# Designing a minibinder for a gamma-glutamylcyclotransferase

The target is a gamma-glutamylcyclotransferase from Hyphomicrobiales.

Target sequence: MPLYFAYGANMDVAAMTTRCPKSRPLGLARLAGRRFIVMEAGYASVVRDTRTFVHGLLWDLALSDTPALDRYEEVSHGLYRKAVLPVSRRPAGFVQALIYIGSSAREGAPKSGYLENVIASARALGLPALYISHLESLLPTRC

Starting binder: SEEYARSLMKDYSAEEVLRIAVSWILEDMREAKSAGNPEAMRRIYRTYREMYRFLMRQLRREQ

Computed backbone of the complex, before any changes:
């Protein structure tokens, strides 16, 4: 069963369990050498940045759930592409994990409510406060 | 570890992996210090030294 690193909407355990009912969360992980962004389409992606890392949730993805996950990420329409990258786990070690990377590195405003939900999931998982502050900095300025 | 560094080198140069390792170890050390966990701090330091030696050997090969 492939391991899957979620850094966006699929950090919401309840929503992800509905989408991928045979898969289970394995705990927190970090993706080194990349930075979380909101791409111009309004959804999360990660871009190369050797100074930073992306925090997320590792999943034991059931093979039977992979097609549903690919449809959710709109792989056939070019919104996200699949990659396999090393992520580090707590308390130690690393694994190769499936990661969906957005097709664009251009930053833009998040879809309404999307980033707020990502931030709520990050808080629920206990991600570091400085990382959550970074996510919050990407929220659009309100009038 | 050396295995993690080798995995990263599939997508990054040895110089880039060194920068990643520095950022990684600084964050882990900050967390271990905040938690008051000197054993974790010692393990992190040892891991950094091992990774640094490996990466410096790779940089010499890439010259």
């Amino acid at each position: 069963m492939p391991l899957y690193f979620a850094y966006g909407a699929n950090m919401d355990v309840a929503a992800m369990t509905t989408r991928c009912p045979k898969s289970r969360p394995l705990g927190l992980a970090r993706l080194a050498g990349r930075r979380f962004i909101v791409m111009e389409a309004g959804y999360a992606s990660v871009v190369r940045d050797t100074r930073t890392f992306v925090h997320g949730l590792l999943w034991d993805l059931a093979l039977s759930d992979t097609p549903a996950l690919d449809r959710y990420e709109e792989v056939s329409h070019g919104l996200y592409r699949k990659a396999v990258l090393p992520v580090s786990r707590r308390p130690a070690g690393f694994v190769q994990a499936l990661i969906y990377i957005g097709s664009s590195a251009r930053e833009g405003a998040p879809k309404s409510g999307y980033l707020e939900n990502v931030i709520a999931s990050a808080r629920a998982l206990g991600l570091p406060a400085l990382y959550i502050s970074h996510l919050e900095s990407l929220l659009p300025t309100r009038c | 570890s050396e295995e993690y560094a080798r995995s990263l080198m599939k997508d990054y140069s040895a110089e880039e992996v060194l920068r990643i390792a520095v950022s990684w170890i600084l964050e882990d050390m900050r967390e271990a210090k905040s938690a008051g966990n000197p054993e974790a701090m010692r393990r992190i330091y040892r891991t950094y030294r091992e990774m640094y030696r490996f990466l410096m050997r790779q940089l010499r090969r890439e010259q």

None of these binders has been made or tested, and every structure and binding effect described here is a prediction.

## Helix 1 and the loop that follows it

The first mutation is Y4E, in binder helix 1, where the tyrosine rests against target P86 and F94. Predicted affinity decreases relative to the starting design, and no reliable bound arrangement emerges. A charged glutamate is probably a poor substitute for a ring on this nonpolar patch.

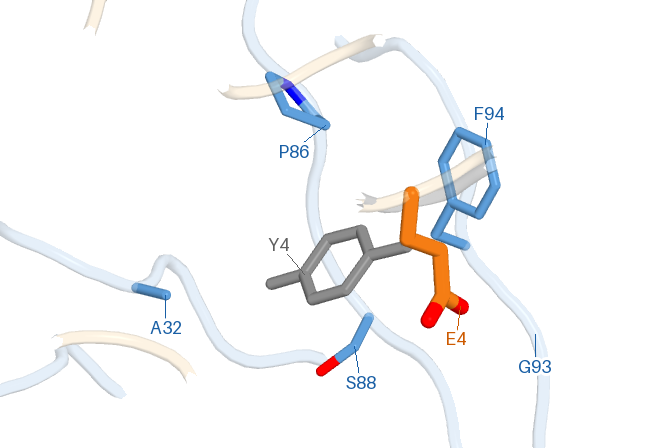
Y4E, overlaid on the earlier pose near target P86 and F94, with the old side chain gray, the new one orange and target residues blue. These views use one predicted model apiece and draw its polar contacts as dashes; only those that persist from model to model count as bonds in the text.

One helical turn along, binder S7 touches the same P86 and F94 and hydrogen bonds to target Q96. Compared with the starting design, S7G gives weaker predicted binding. Its placement is uncertain, but glycine has no hydroxyl to offer Q96, and its flexibility may also loosen the helix.

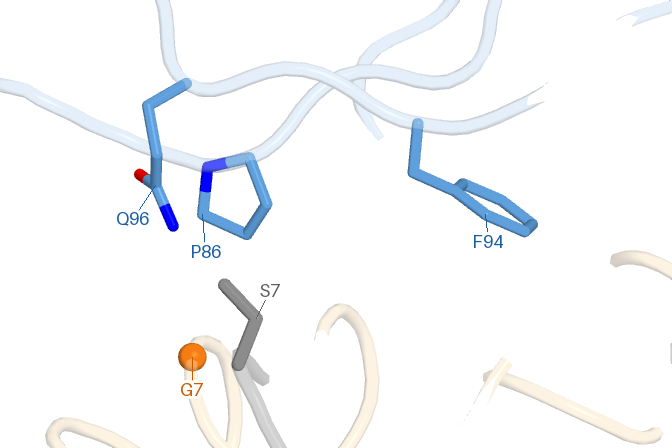
S7G beside target P86, F94 and Q96.

Consider next L8F with Y12L. Binder L8 lies against target P86, while Y12, in the following loop, touches target G33 and R48 and hydrogen bonds to the G33 backbone. The pair is predicted to hurt binding, and the complex cannot be modelled with confidence. Crowding at position 8 or loss of the ring at 12 could be responsible.

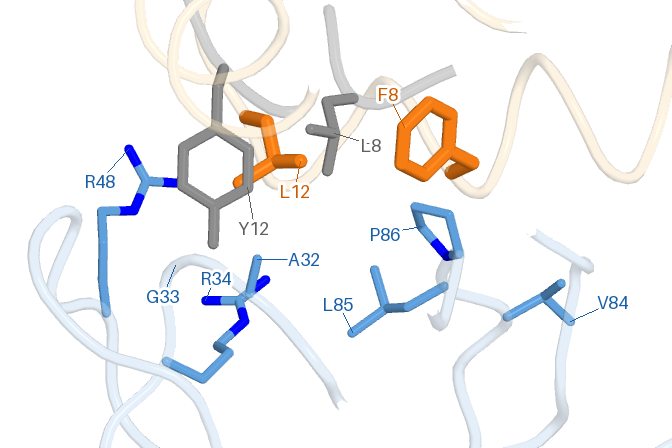
L8F and Y12L near target G33, R48 and P86.

If the binder takes Y4L and S7T together, altering its contacts with target P86, F94 and Q96, the complex is expected to form less readily. No dependable pose results. Leucine lacks tyrosine's flat face, and branched threonine suits a helix less well than serine, so either may contribute.

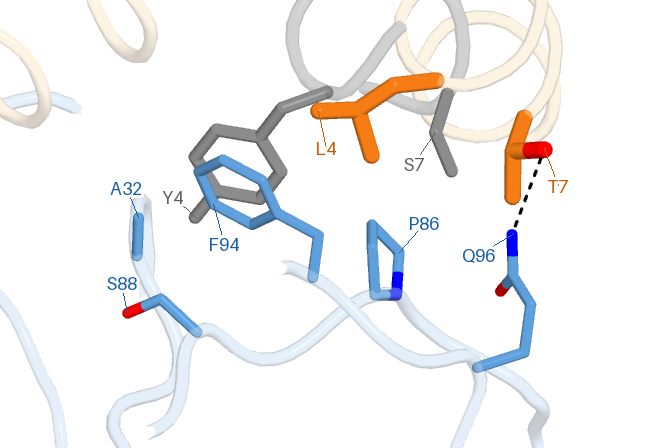
Y4L and S7T near target P86, F94 and Q96.

## Helix 2 and the loop leading into it

E31K reverses the charge of a helix 2 residue that forms a salt bridge with target R90. Predicted affinity falls below that of the starting design, leaving the binding mode unresolved. A lysine here is likely to be repelled by the target's nearby arginines.

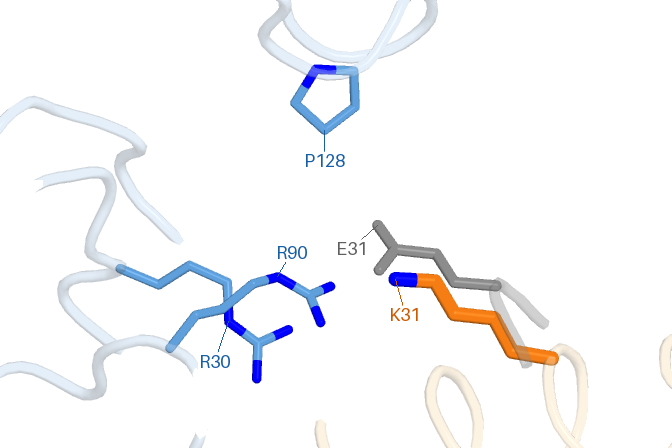
E31K near target R30 and R90.

At the other end of helix 2, binder E16 forms a salt bridge with target R48 and leans on T50. Modelled binding with E16D is weaker than with the starting design, and there is no trustworthy structure to inspect. Aspartate keeps the charge but is a carbon shorter, which suggests that reach matters.

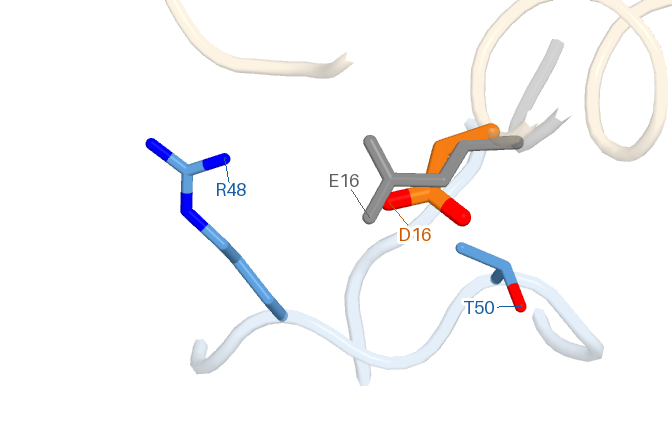
E16D beside target R48 and T50.

Now take Y12Q, which replaces the binder loop tyrosine lying against target G33 and R48. It is predicted to hurt binding, and the binder finds no convincing position. Glutamine can still form hydrogen bonds, so the missing feature may be the aromatic ring.

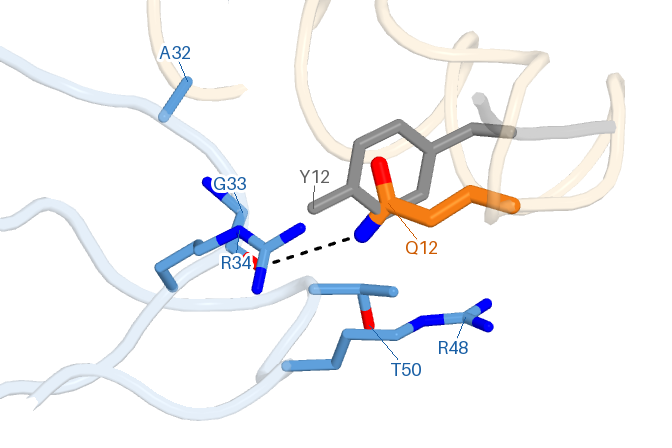
Y12Q near target G33, R34, R48 and T50.

The next design combines W24E and R43H. Binder W24 covers target A32 and S88, whereas R43, in helix 3, has no lasting target contact. With both mutations, the complex is expected to form more readily, and this becomes the best design so far.

Binder E24 forms a salt bridge and a backbone hydrogen bond with target R30, hydrogen bonds to S88, and touches A32 and F53. Binder E31 replaces E27 as a salt-bridge partner of R30, and binder S23 gains contact with F53. Since H43 makes no steady contact, a better polar match at 24 is a plausible explanation, though the two mutations are not separated.

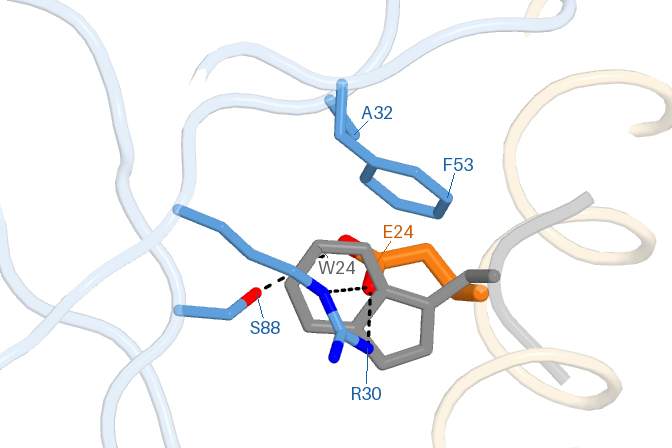
W24E among target R30, A32, F53 and S88.

## Helix 1 and the connecting loops

D11Y and Y12L alter adjacent binder residues. D11 has a backbone hydrogen bond with target R48, and Y12 now touches target G33, R48 and T50. Predicted affinity drops sharply from that of the best design so far, with no credible pose. The pair removes both an acid near an arginine and the ring at 12, and either loss could matter.

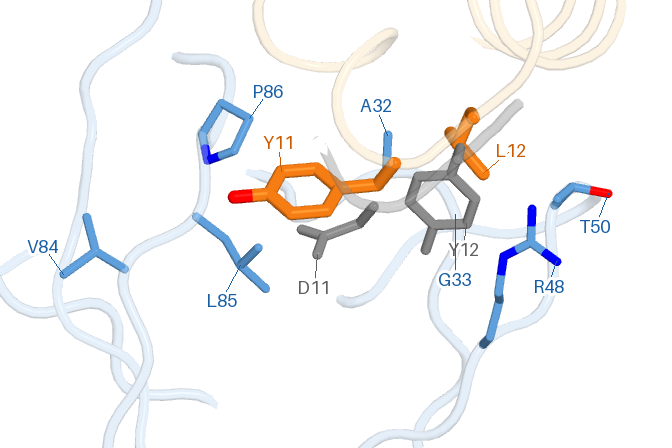
D11Y and Y12L near target G33, R48 and T50.

Y4F removes only the hydroxyl from the binder ring that rests on target P86 and F94. Against the best design so far, computed binding is weaker. F4 retains both partners, while binder E3 loses touch with target F94 and binder I20 picks up target A32. These small shifts do not clearly explain the preference for tyrosine.

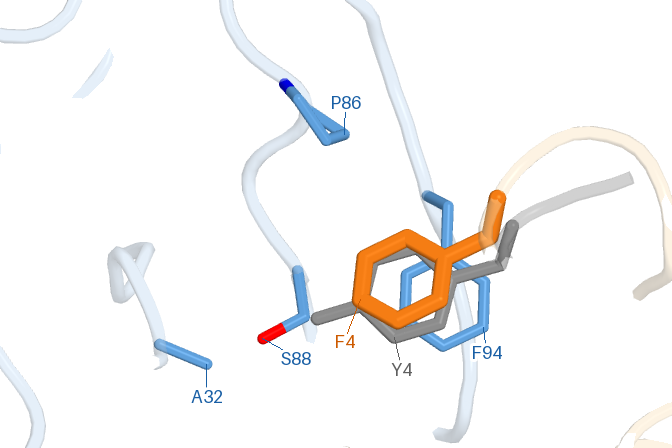
Y4F beside target P86 and F94.

Turn to binder mutations S34A, in helix 2, and N37D, in the loop after it. Neither original residue makes steady contact with the target. Together they are predicted to help binding, and both are carried forward.

The new residues also stay clear of the target, so contacts do not account for the gain. Alanine may stabilize helix 2, or aspartate may stabilize the start of helix 3 or complement the arginine-rich target surface.

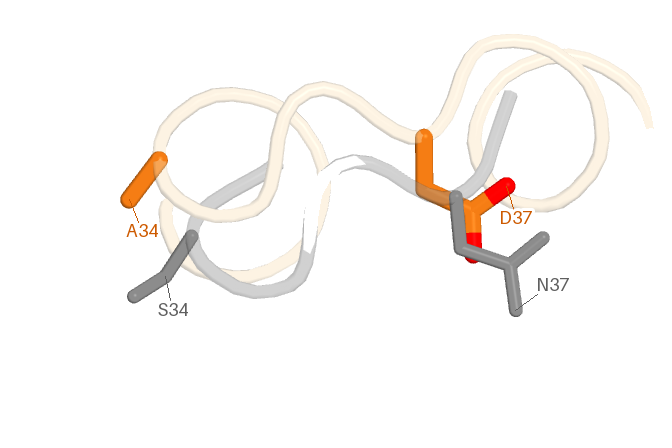
S34A and N37D, with no target residue close enough to draw.

If the binder acquires Y12F, changing the residue that touches target G33 and R48 and hydrogen bonds to the G33 backbone, the complex is expected to form about as readily. The best design so far keeps Y12.

F12 loses the hydrogen bond but lies against target G33, R34, R48 and T50, and binder D11 gains a salt bridge with target R34. Set beside Y12Q, this suggests that the ring matters more than the hydroxyl.

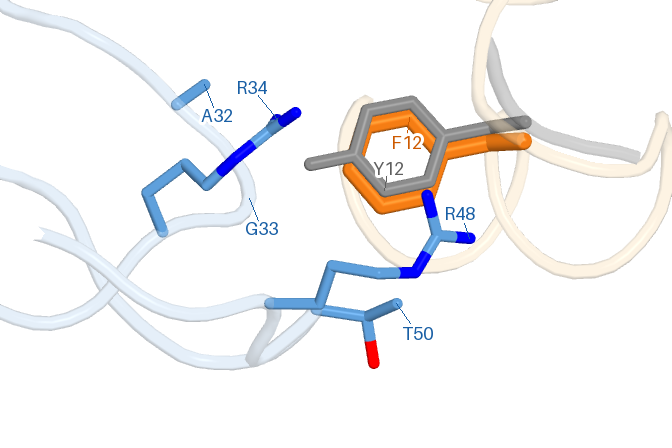
Y12F near target G33, R34, R48 and T50.

Y12F is next paired with E24H. Binder Y12 sits on target G33 and R48, while E24 forms a salt bridge with target R30, hydrogen bonds to S88 and touches A32 and F53. Predicted affinity is maintained, and neither mutation is kept.

H24 hydrogen bonds to R30 and still touches A32 and F53, while F12 covers G33, R48 and T50. Binder D11 gains salt bridges with target R34 and R48, and binder R19 reaches T50. Because Y12F alone changes little, the charge at 24 appears dispensable.

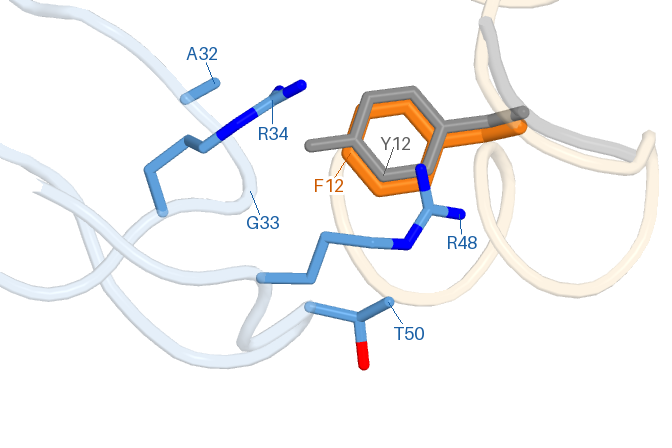
Y12F in the design that also carries E24H, near target G33, R34, R48 and T50.

## The helical face around target R30, F53 and P91

E24N puts a shorter, neutral amide in place of the binder glutamate that engages target R30, A32, F53 and S88. Compared with the best design so far, predicted binding is much stronger, and N24 is carried forward.

Asparagine retains only a hydrogen bond to R30, but binder M51, in helix 3, now meets target F94. The smallest side chain tried at 24 may let the helices settle more closely against the target. A residue can evidently improve a modelled complex while making fewer contacts itself.

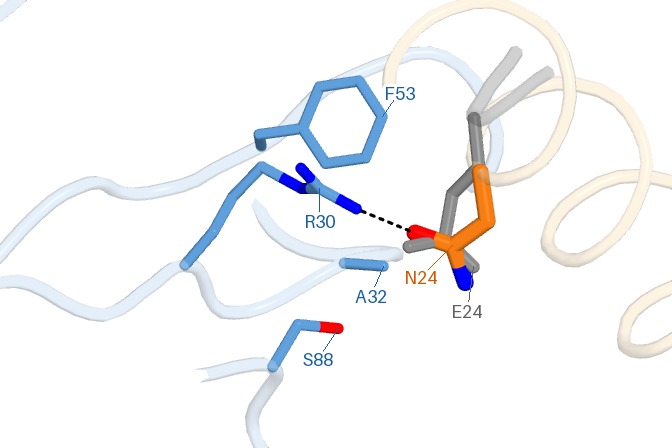
E24N among target R30, A32, F53 and S88.

Consider L8E with D28E. Binder L8 rests on target P86, while D28 forms a salt bridge with target R30, touches P91 and hydrogen bonds to the A92 backbone. The pair is predicted to hurt binding severely, and no reliable complex is obtained. A charge on the nonpolar P86 contact could be costly, as could a longer acid in the close fit at 28.

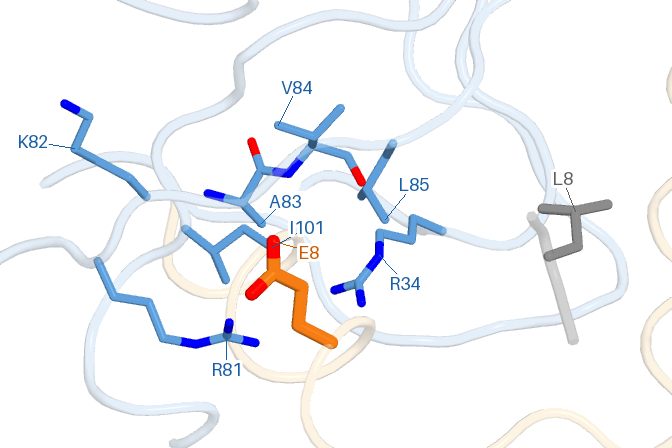
L8E, from the design that also carries D28E, overlaid on the earlier pose near target R34, V84 and L85.

If binder S23, which touches target F53, undergoes the mutation S23N, the complex is expected to form about as readily. Serine is retained. N23 preserves the F53 contact and adds a hydrogen bond to the target T50 backbone, whose benefit may be offset by the cost of stripping water from the amide.

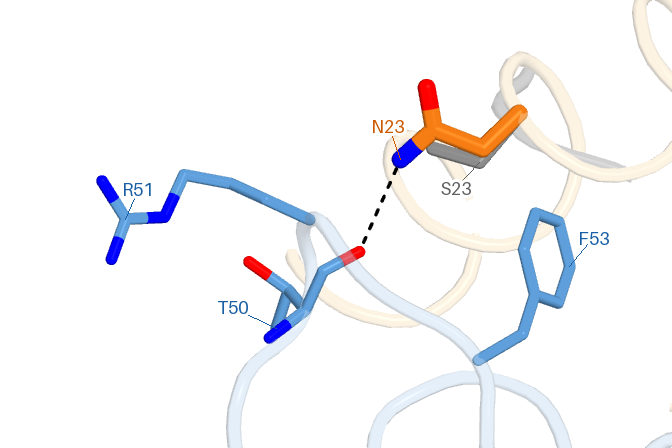
S23N near target T50, R51 and F53.

D28F and I44L change binder residues that both touch target P91, with D28 also bonding to R30 and the A92 backbone. Predicted affinity decreases greatly relative to the best design so far, and the pose becomes uncertain. Phenylalanine cannot make aspartate's polar bonds, but the loss cannot be assigned to it, because position 44 changes too.

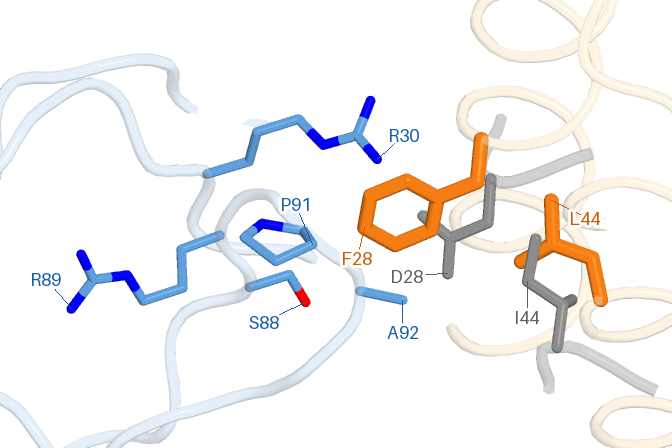
D28F and I44L near target R30, P91 and A92.

I44L alone shifts a methyl branch in the helix 3 residue that meets target P91. Against the best design so far, modelled binding is much weaker.

L44 has no steady target contact. Binder D28 lets go of P91 and the A92 backbone, and binder H43 loses its own hydrogen bond to that backbone. A salt bridge between binder E31 and target R90 returns but does not compensate. Isoleucine's shape probably holds this region in register, and its removal could suffice to explain the preceding result.

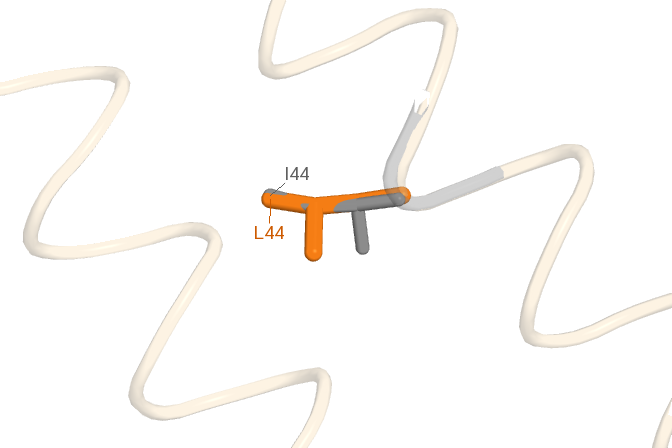
I44L, with the old binder overlaid on the new pose and no target residue close enough to draw.

Now consider V22A, at a helix 2 position with no lasting target contact. It is predicted to leave binding essentially unchanged and is not adopted. Alanine does not engage the target either, and the binder seems to tolerate the smaller side chain.

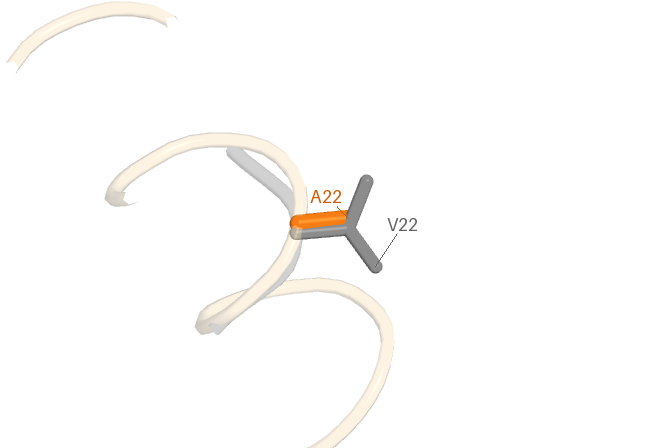
V22A, with no target residue close enough to draw.

## What the target asks of a binder

The best design overall carries W24N, S34A, N37D and R43H. It has a confidently modelled interface and far stronger predicted binding than the starting design.

Final binder: SEEYARSLMKDYSAEEVLRIAVSNILEDMREAKAAGDPEAMRHIYRTYREMYRFLMRQLRREQ

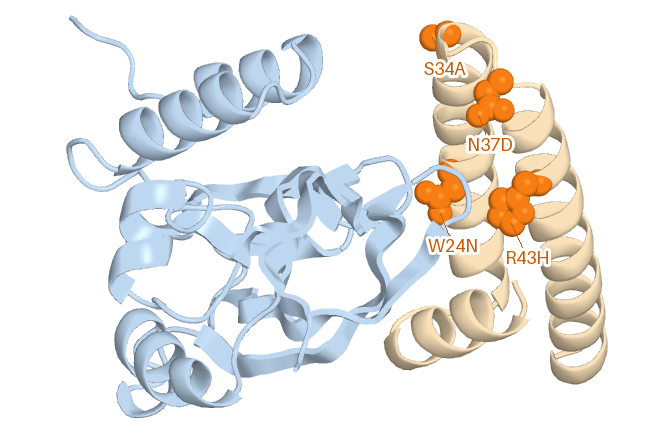
The final complex, with the target pale blue, the binder pale orange and side chains that differ from the start as orange spheres.

At the patch formed by target P86 and F94, the predictions favor tyrosine at binder position 4 and a serine at 7 that can reach target Q96. Binder L8, Y48 and M51 add nonpolar contacts, though L8 is varied only in pairs and the other two not at all. Near target G33 and R48, they favor an aromatic ring at binder position 12, either tyrosine or phenylalanine, and the reach of glutamate at 16.

At target R30, the predictions favor a small, neutral hydrogen-bonding residue, asparagine, at binder position 24. Binder D28 supplies the salt bridge and links it to the target's P91 and A92 loop, where isoleucine at binder position 44 is strongly preferred to leucine and binder H43 bonds to the backbone. Binder positions 22 and 23 tolerate the mutations tried, and A34 with D37 helps from outside the interface.

The predictions argue against glutamate at binder position 4, glycine at 7, a nonaromatic residue at 12 and lysine at 31. They also call for care with conservative mutations, since Y4F, E16D and I44L each weaken modelled binding. On this surface, exact length and shape appear to matter as much as the chemical class of a side chain.